The target is a bacterial chorismate synthase.

Target sequence: MRYMTAGESHNKGLIGVIEGLPAGIEIDEKVINNELKLRQGGYGRGKRMEFEQDTVDIISGIRMGKTMGSPVSLYIRNKDWDNYEHKFHKEGLEYYTPRPGHADLPGMLKYKFSDSRNVLERASARETAMRVAIGSICQQFLNYFKIKIYSHVKSLGAISIRETGDFEDIYKSPLYCLDKGAEEKMIELIDTAKAKGDSLGGTVETIITNLPPGLGDYTHYENRLDSRLAGSIMSIPSVKGVEIGVGFSGSHIPGSLYHDCIFYNEGIKRVQNNAGGIEGGMTNGEHVVLRAVIKPIPTLKMSLGTFNTLTKENCKTDYQRSDTTVVPAASVVVKNVVAIEIAKAILDKFAGDHIDDTLNTFTSYLKRIEEF

Starting binder: DMSLEDEGIARQYAAMLILEKITGKKQVELLSQLKEKYGLTRKSIYEKFKKNPIFRKLLRQAERIIKAI

Modelled complex:
């Protein structure tokens, strides 16, 4: 299974293709559109996002609500195309002051562009709308296996959650956050940052439940699920760190306290989950626990140092309208990117051209594991 | 004496104390999993094992590591 995205922020739209799904998977377009709505939500987003709801058009690969085994193709129209149609292919959109924290300057150097318009058009987080749509299809596939993926805001700036809650309530929060006390402080922090023209980063935690042991592999480095998950999450714009289980803090834990002991009591048991559900590049049967660091949005109302690439004169960035934080939206993107990678891992292990055959293989495997 | 299960709970508690010092953050996901599996909270774990010599040894180990940070 693999996928591809095409499109730019201000061109006609986004195109996505996913291939390798079994036939017979029931796909609900409303579920896809709901995930796209969640990607556009979250407190701290600009008002422009409130009026531009993305919807998906399924162009091929689904008939009568089910996958056909052939590639699935998706289209998401850029509603802003109405404003750009008359000027997108004309001079006048050039941008000569590369923005710190963006792909602008290295992209201009790499591709020999005289300004950053082409770079910012493709490098923007707009592309992630298509990854969310594809991820929603993968989540609907994973539902057949009772596999659930939950992503929530764990921290925003210096404010971290101090308690958890029901994962089914994540999207009742304006911050996609499980701790109402922390949420209140996060909203105050966002309001303060917005007033100052600054931006905020944070962390997203992702929990995957009901995974069988044995997804991924130790026999080849490219099949290690920890690296595949980390690489997939790192490929999301603004992600600058990924950790599994206790993560970087585990370096301070002696082995006698770090490693999750195994015992037998009417089956194989663990108490601890410092490993975050992955050992030896494979799921171990515990919840998989992932965290991603989301850097602050680079486009600020506060000016930053740059230069004009035409004149070579130092200057400061111009004010650009921007979100204060995208951490809630990033949690939706991470969830769906993780769903794609888990769907790949399921299909790597459990053969079948039709969803019923894949489920039979999966069920037989679970029975064998339970009998161990 | 502790069962292997109780020892695992005690070891997780000690690790969480170290993690809280390092990060400055409560280990809410690890606590959530202990609550899901055993109905235990951070406080109830301490109260359950506070007089157990194995647990007290684990706490002293965690304390030494924390002081070195």
């Amino acid at each position: 299974m693999r996928y591809m995205t095409a499109g730019e922020s201000h061109n006609k739209g986004l195109i996505g293709v996913i291939e390798g799904l079994p036939a017979g998977i029931e796909i609900d377009e409303k579920v896809i559109n709901n995930e796209l709505k969640l990607r556009q939500g979250g407190y701290g987003r600009g008002k422009r996002m409130e009026f531009e709801q993305d919807t998906v058009d399924i162009i091929s690969g689904i008939r009568m609500g089910k996958t056909m085994g052939s590639p699935v193709s998706l289209y998401i129209r850029n509603k802003d195309w109405d404003n750009y149609e008359h000027k997108f292919h004309k001079e006048g959109l050039e941008y000569y002051t590369p923005r710190p924290g963006h792909a602008d300057l290295p992209g201009m150097l790499k591709y020999k562009f005289s300004d950053s318009r082409n770079v910012l058009e493709r490098a923007s987080a707009r592309e992630t709308a298509m990854r969310v749509a594809i991820g929603s299809i993968c989540q609907q596939f994973l539902n057949y296996f009772k596999i659930k993926i939950y992503s929530h805001v764990k921290s925003l700036g210096a404010i971290s959650i101090r308690e958890t809650g029901d994962f089914e309530d994540i999207y009742k929060s304006p911050l996609y956050c499980l701790d109402k006390g922390a949420e209140e402080k996060m909203i105050e922090l966002i309001d303060t940052a917005k007033a100052k023209g600054d931006s905020l980063g944070g962390t997203v935690e992702t929990i995957i439940t009901n995974l069988p042991p044995g997804l991924g592999d130790y026999t080849h480095y490219e099949n290690r699920l920890d690296s595949r998950l980390a690489g997939s999450i790192m490929s999301i714009p603004s992600v600058k760190g990924v950790e599994i289980g206790v993560g970087f803090s585990g370096s301070h834990i002696p082995g006698s306290l770090y490693h999750d002991c195994i015992f037998y009591n009417e089956g194989i048991k663990r108490v601890q989950n410092n490993a975050g559900g992955i050992e030896g590049g494979m799921t171990n049967g515990e919840h998989v626990v992932l965290r991603a660091v989301i850097k602050p949005i680079p486009t600020l109302k506060m000016s930053l140092g740059t230069f004009n690439t035409l004149t070579k004169e130092n200057c400061k960035t111009d004010y650009q309208r921007s979100d204060t934080t995208v951490v809630p939206a990033a949690s939706v993107v991470v969830k769906n990117v993780v769903a794609i990678e888990i769907a790949k891992a399921i299909l790597d292990k459990f053969a079948g051209d039709h969803i019923d055959d894949t489920l039979n293989t999966f069920t037989s495997y679970l029975k064998r594991i339970e009998e161990f | 004496d502790m069962s292997l299960e109780d020892e695992g709970i005690a070891r997780q508690y000690a690790a969480m104390l170290i993690l809280e010092k390092i990060t400055g953050k409560k280990q809410v996901e690890l606590l959530s999993q202990l609550k899901e599996k055993y109905g235990l909270t951070r406080k109830s774990i301490y109260e359950k094992f506070k007089k157990n010599p194995i647990f007290r040894k684990l706490l002293r180990q965690a304390e030494r590591i924390i002081k070195a940070i």

The structures and binding effects described here, however plausible, were computed rather than measured.

## Round 1: K25E and Q61I

The binder's loop residue Lys25 hydrogen-bonded to and lay against the target's Ser160, while Gln61, in helix 4, rested on the target's Leu257. With K25E and Q61I, the variant was expected to bind better than the starting design, and it became the reference, the design to beat.

Glu25 kept the Ser160 contacts and added a salt bridge to the target's Lys154, whereas Ile61 only grazed Pro254 and Leu257. Swapping a positive charge for a negative one beside a lysine probably helped, though neither change was tested alone.

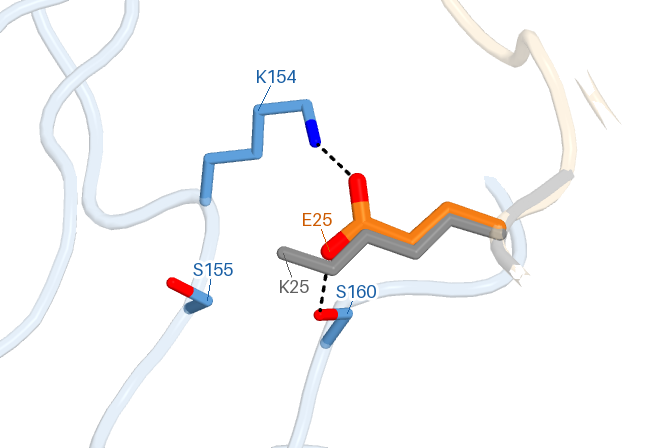
K25E, with the old side chain in gray, the new one in orange and the target's Lys154, Ser155 and Ser160 in blue. Throughout, dashed lines are the polar contacts of just the one model drawn; the description keeps to bonds found in a majority of the models.

## Round 2: L30H

Leu30, in the binder's helix 2, sat against the target's Asn273. The L30H variant seemed, in the model, to bind less strongly than the reference and was dropped.

His30 hydrogen-bonded to the target's Asn274, but the binder's Gln12 lost its bond to the Asn273 backbone. The new polar contact may have come at the expense of an established one.

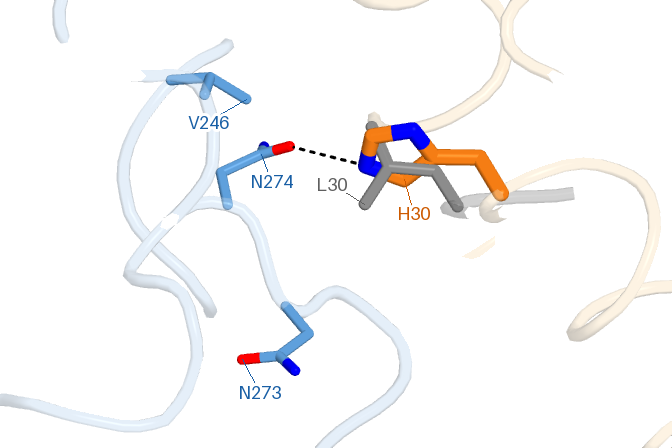
L30H near the target's Val246, Asn273 and Asn274.

## Round 3: L19D, E25R and I61F

Leu19, in helix 1, nestled against the target's Val246, Ser249 and Ile253. Glu25 paired with Lys154, and Ile61 skimmed Pro254 and Leu257. The predicted binding of the L19D, E25R and I61F variant fell far below the reference's.

No reliable pose emerged. Aspartate in a largely hydrophobic patch and arginine beside a lysine were both plausible causes, and the bulkier Phe61 could not be ruled out.

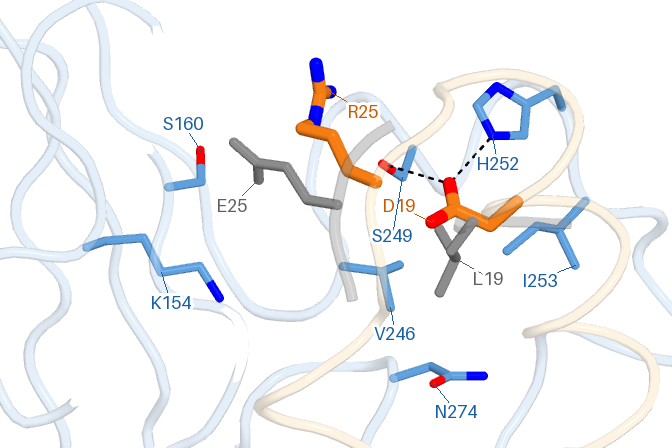
L19D and E25R with the target's Lys154, Ser160, Val246 and Ile253.

## Round 4: L4K and I65T

Leu4, early in helix 1, leaned on the target's Phe263, and Ile65, in helix 4, on its Pro254. Given L4K and I65T, the variant was expected to surpass the reference, and both changes were kept.

Each new residue held the same partner, so neither spot seemed to need a purely hydrophobic side chain. Elsewhere, the binder's Arg11, Ile18 and Ile61 settled against Gln272, Ile253 and Leu257, respectively, perhaps reflecting a snugger overall fit.

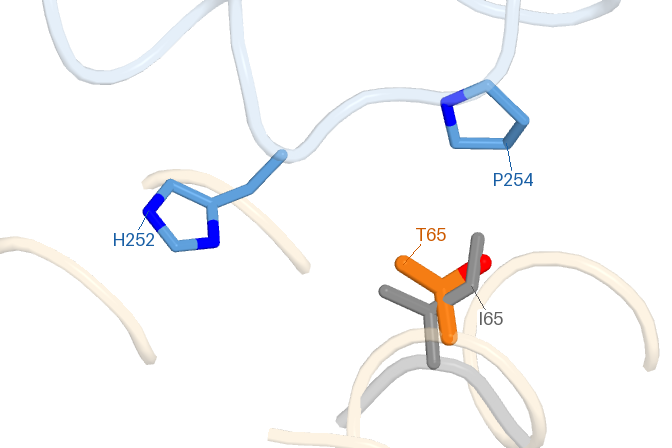
I65T beside the target's His252 and Pro254.

## Round 5: Q12N and A15P

In helix 1, Gln12 lay against the target's Gln272 and hydrogen-bonded to Asn274 and the Asn273 backbone. Ala15 brushed Leu257 and Asn274. With Q12N and A15P, modelled binding appeared much weaker than the reference's.

The binder could not be placed with confidence. Proline lacks the backbone NH that a helix relies on and may have distorted this one, while the shorter asparagine may not have reached glutamine's partners.

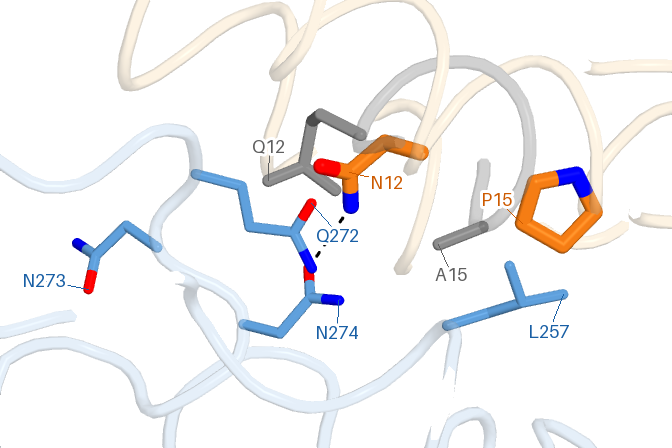
Q12N and A15P near the target's Leu257, Gln272, Asn273 and Asn274.

## Round 6: Q12I and L30F

The binder's Gln12 and Leu30 both met the target's Asn273, by a hydrogen bond and by packing, respectively. The Q12I and L30F variant underperformed the reference in predicted binding.

Ile12 lay against the target's Val271 and Gln272, but its side chain could not form hydrogen bonds. Phe30 made only glancing contact with Val246 and Asn274. Extra hydrophobicity apparently did not replace the polar anchoring.

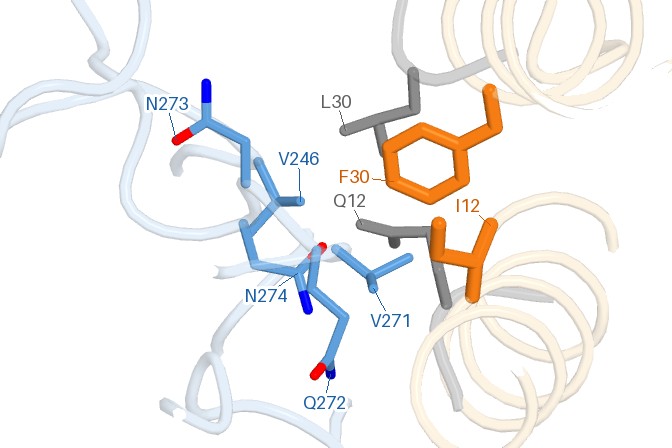
Q12I and L30F with the target's Val246, Val271, Gln272, Asn273 and Asn274.

## Round 7: L30A and I61A

Leu30 still covered the target's Asn273, and Ile61 now rested on its Leu257. With L30A and I61A, the variant was expected to fall far short of the reference.

Neither alanine kept a steady contact, and the binder's Gln12 and Gln33 lost their hydrogen bonds to Asn273. Trimming these side chains probably removed support for the surrounding interface, which new bonds from the binder's Arg11 did not make up for.

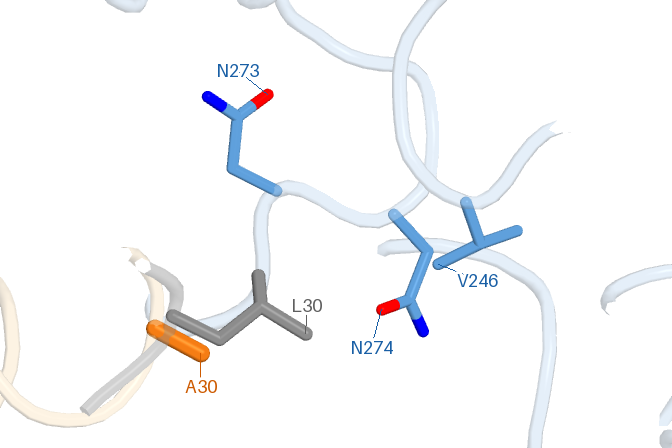
L30A near the target's Val246, Asn273 and Asn274.

## Round 8: I22V

Ile22, in helix 1, touched the target's Ser249 and His252. The I22V variant seemed to bind more strongly in the prediction and became the reference.

Valine kept the same partners with one carbon fewer, and the binder's Lys26 eased away from the target's Arg162. The contacts offered no clear explanation for the gain.

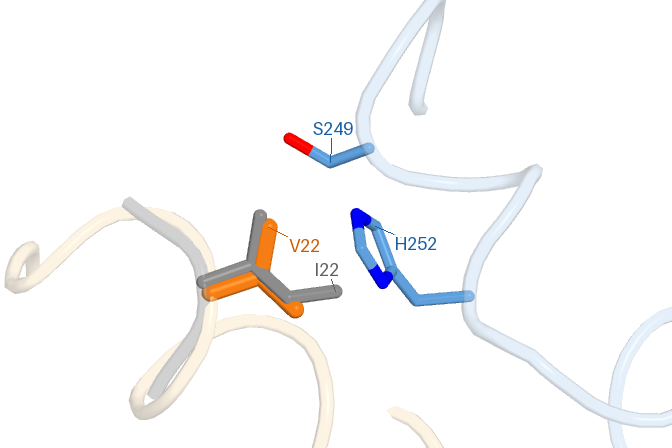
I22V against the target's Ser249 and His252.

## Round 9: Q12A

This round changed only Gln12, the binder residue that engaged the target's Gln272, Asn273 and Asn274. The computed binding of the Q12A variant trailed the reference's.

Ala12 hardly reached Gln272, and the binder's Leu30 and Gln33 also let go of Asn273. Together with the asparagine and isoleucine variants, this suggested that the site needed both glutamine's length and its amide.

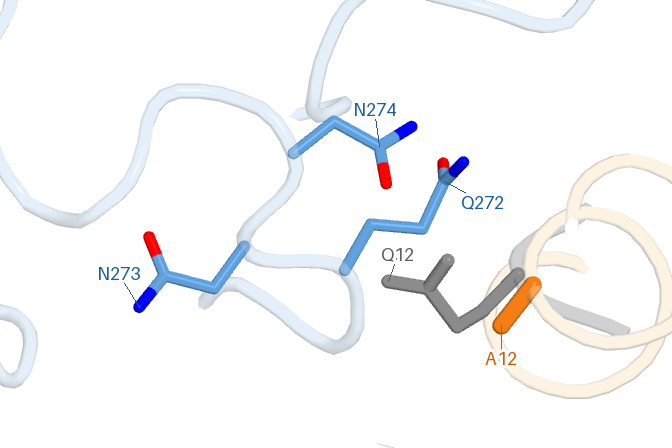
Q12A facing the target's Gln272, Asn273 and Asn274.

## Round 10: G8Y and I69S

Gly8, in helix 1, sat just within reach of the target's Val271 and Gln272, and the binder's last residue, Ile69, lay on His252. Given G8Y and I69S, the variant was expected to bind less well than the reference.

Tyr8 spread across the target's Cys261, Phe263 and Val271, while Ser69 nearly lost His252. Either the ring crowded the interface or the lost packing outweighed it; the pair could not distinguish these.

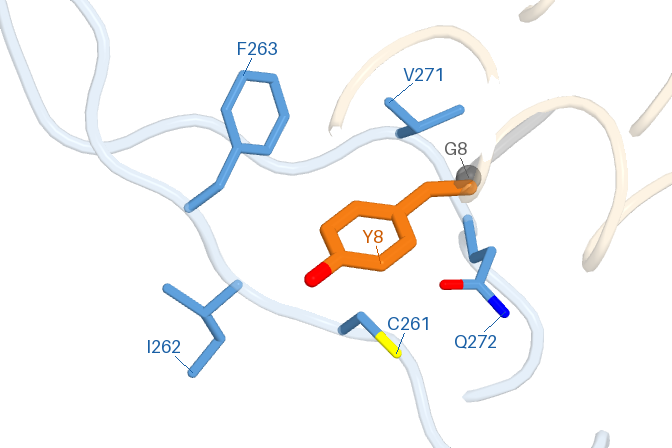
G8Y with the target's Cys261, Phe263, Val271 and Gln272.

## Round 11: K26T, E29Y and E36K

The binder's loop residue Lys26 grazed the target's Arg162. In helix 2, Glu29 lay on Ile207 and Val289, close to the like-charged Glu205, and Glu36 brushed His287. With K26T, E29Y and E36K, the variant appeared to bind more tightly in the model, and all three changes were carried forward.

Tyr29 kept the hydrophobic contacts, removed the repulsion and hydrogen-bonded to the target's His287. Thr26 remained marginal and Lys36 had no lasting partner. That made tyrosine the likeliest contributor, although it was not isolated. The binder's Leu30 and Gln33 lost their Asn273 contacts, so those were evidently dispensable here.

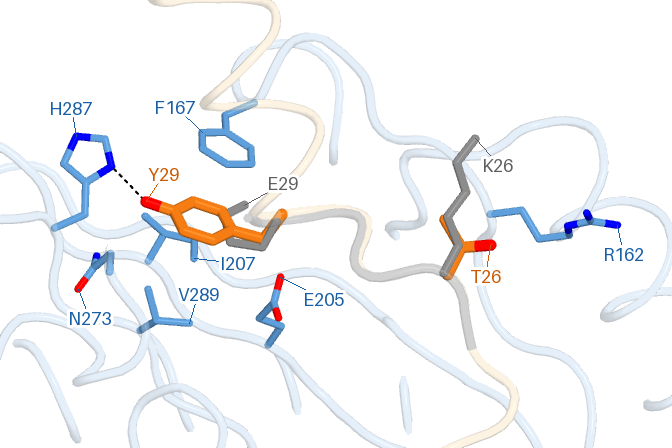
E29Y and K26T with the target's Arg162, Glu205, Ile207, His287 and Val289.

## Round 12: E5I, T26Y and V28G

Glu5, in helix 1, touched the target's Phe263, and Thr26 skimmed Arg162. Val28, in helix 2, lay along the target loop from Ile161 to Thr164. In predicted binding, the E5I, T26Y and V28G variant lagged behind the reference.

Ile5 kept Phe263 and Tyr26 reached Arg162 and Glu163, but Gly28 retained only a faint contact with Thr164. The binder's Glu25 also lost Ser160. Removing valine probably loosened this edge of the interface.

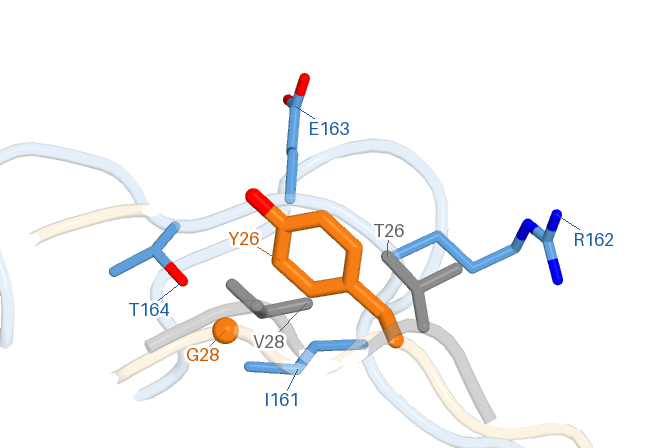
T26Y and V28G along the target's Ile161, Arg162, Glu163 and Thr164.

## Round 13: G24V and L58Y

The binder's loop residue Gly24 had no steady target contact, while Leu58, in helix 4, leaned on the target's Leu257. With G24V and L58Y, binding was expected to be far weaker than the reference's.

There was no dependable pose to inspect. Glycine permits backbone angles that valine resists, so the loop may have been strained, or tyrosine may have been too large for its site.

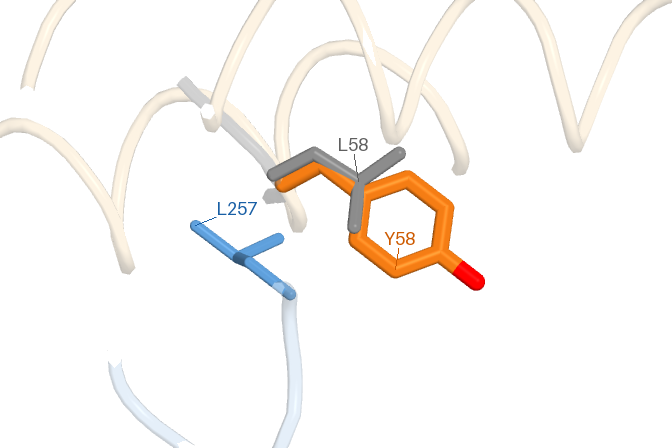
L58Y beside the target's Leu257.

## Round 14: A15L and Y38D

The binder's Ala15 lightly touched the target's Ile253, Leu257 and Asn274, and Tyr38, in helix 2, covered Val271. The A15L and Y38D variant seemed to bind much less strongly in the model.

Leu15 pressed on Ile253, but Asp38 left Val271. The binder's Gln12 and Tyr29 lost their bonds to Asn273 and His287, respectively. A bulkier residue may have wedged the surfaces apart, and aspartate was probably a poor substitute for an aromatic ring.

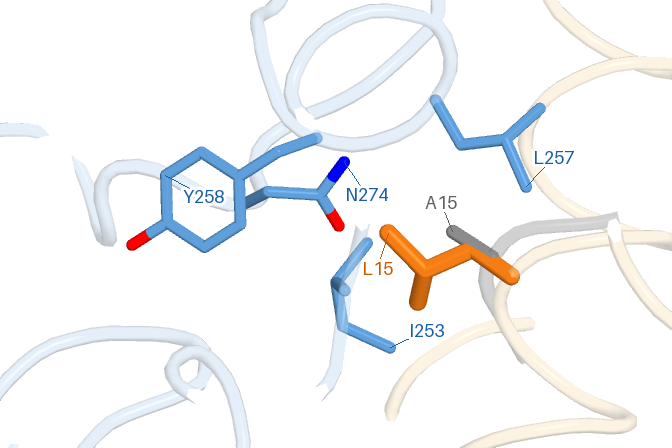
A15L with the target's Ile253, Leu257, Tyr258 and Asn274.

## What the predictions favor

The best design came from round 11 and carried L4K, I22V, K25E, K26T, E29Y, E36K, Q61I and I65T. It had a confidently modelled interface and was predicted to bind far better than the starting design.

Final binder: DMSKEDEGIARQYAAMLILEKVTGETQVYLLSQLKKKYGLTRKSIYEKFKKNPIFRKLLRIAERTIKAI

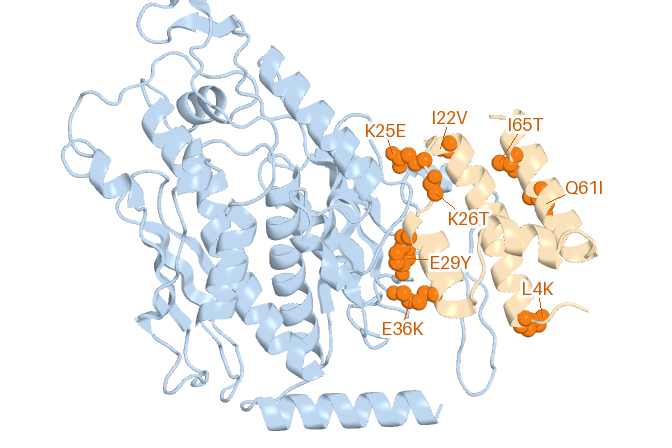
The final complex, with the target in pale blue, the binder in pale orange and side chains that differ from the start as orange spheres.

The predictions favor a binder with glutamine at position 12, bonding to the target's Asn273 and Asn274, and valine over isoleucine at 22. Evidence from combined changes points to an acid at 25 facing Lys154, and an uncharged aromatic at 29 that covers Ile207 and Val289 while bonding to His287.

The best design also kept hydrophobic side chains at binder positions 19, 28, 38, 58 and 61, against the target's Ile253, Ile161, Val271 and Leu257. Leucine fared best at 30, while positions 4 and 65 tolerated more polar residues.

The models argue against placing like charges together, putting aspartate on hydrophobic patches, stripping packing side chains and inserting proline into helix 1. Enlarging the binder's Gly8, Ala15 or Gly24 also looks risky, though each was tested only alongside another change.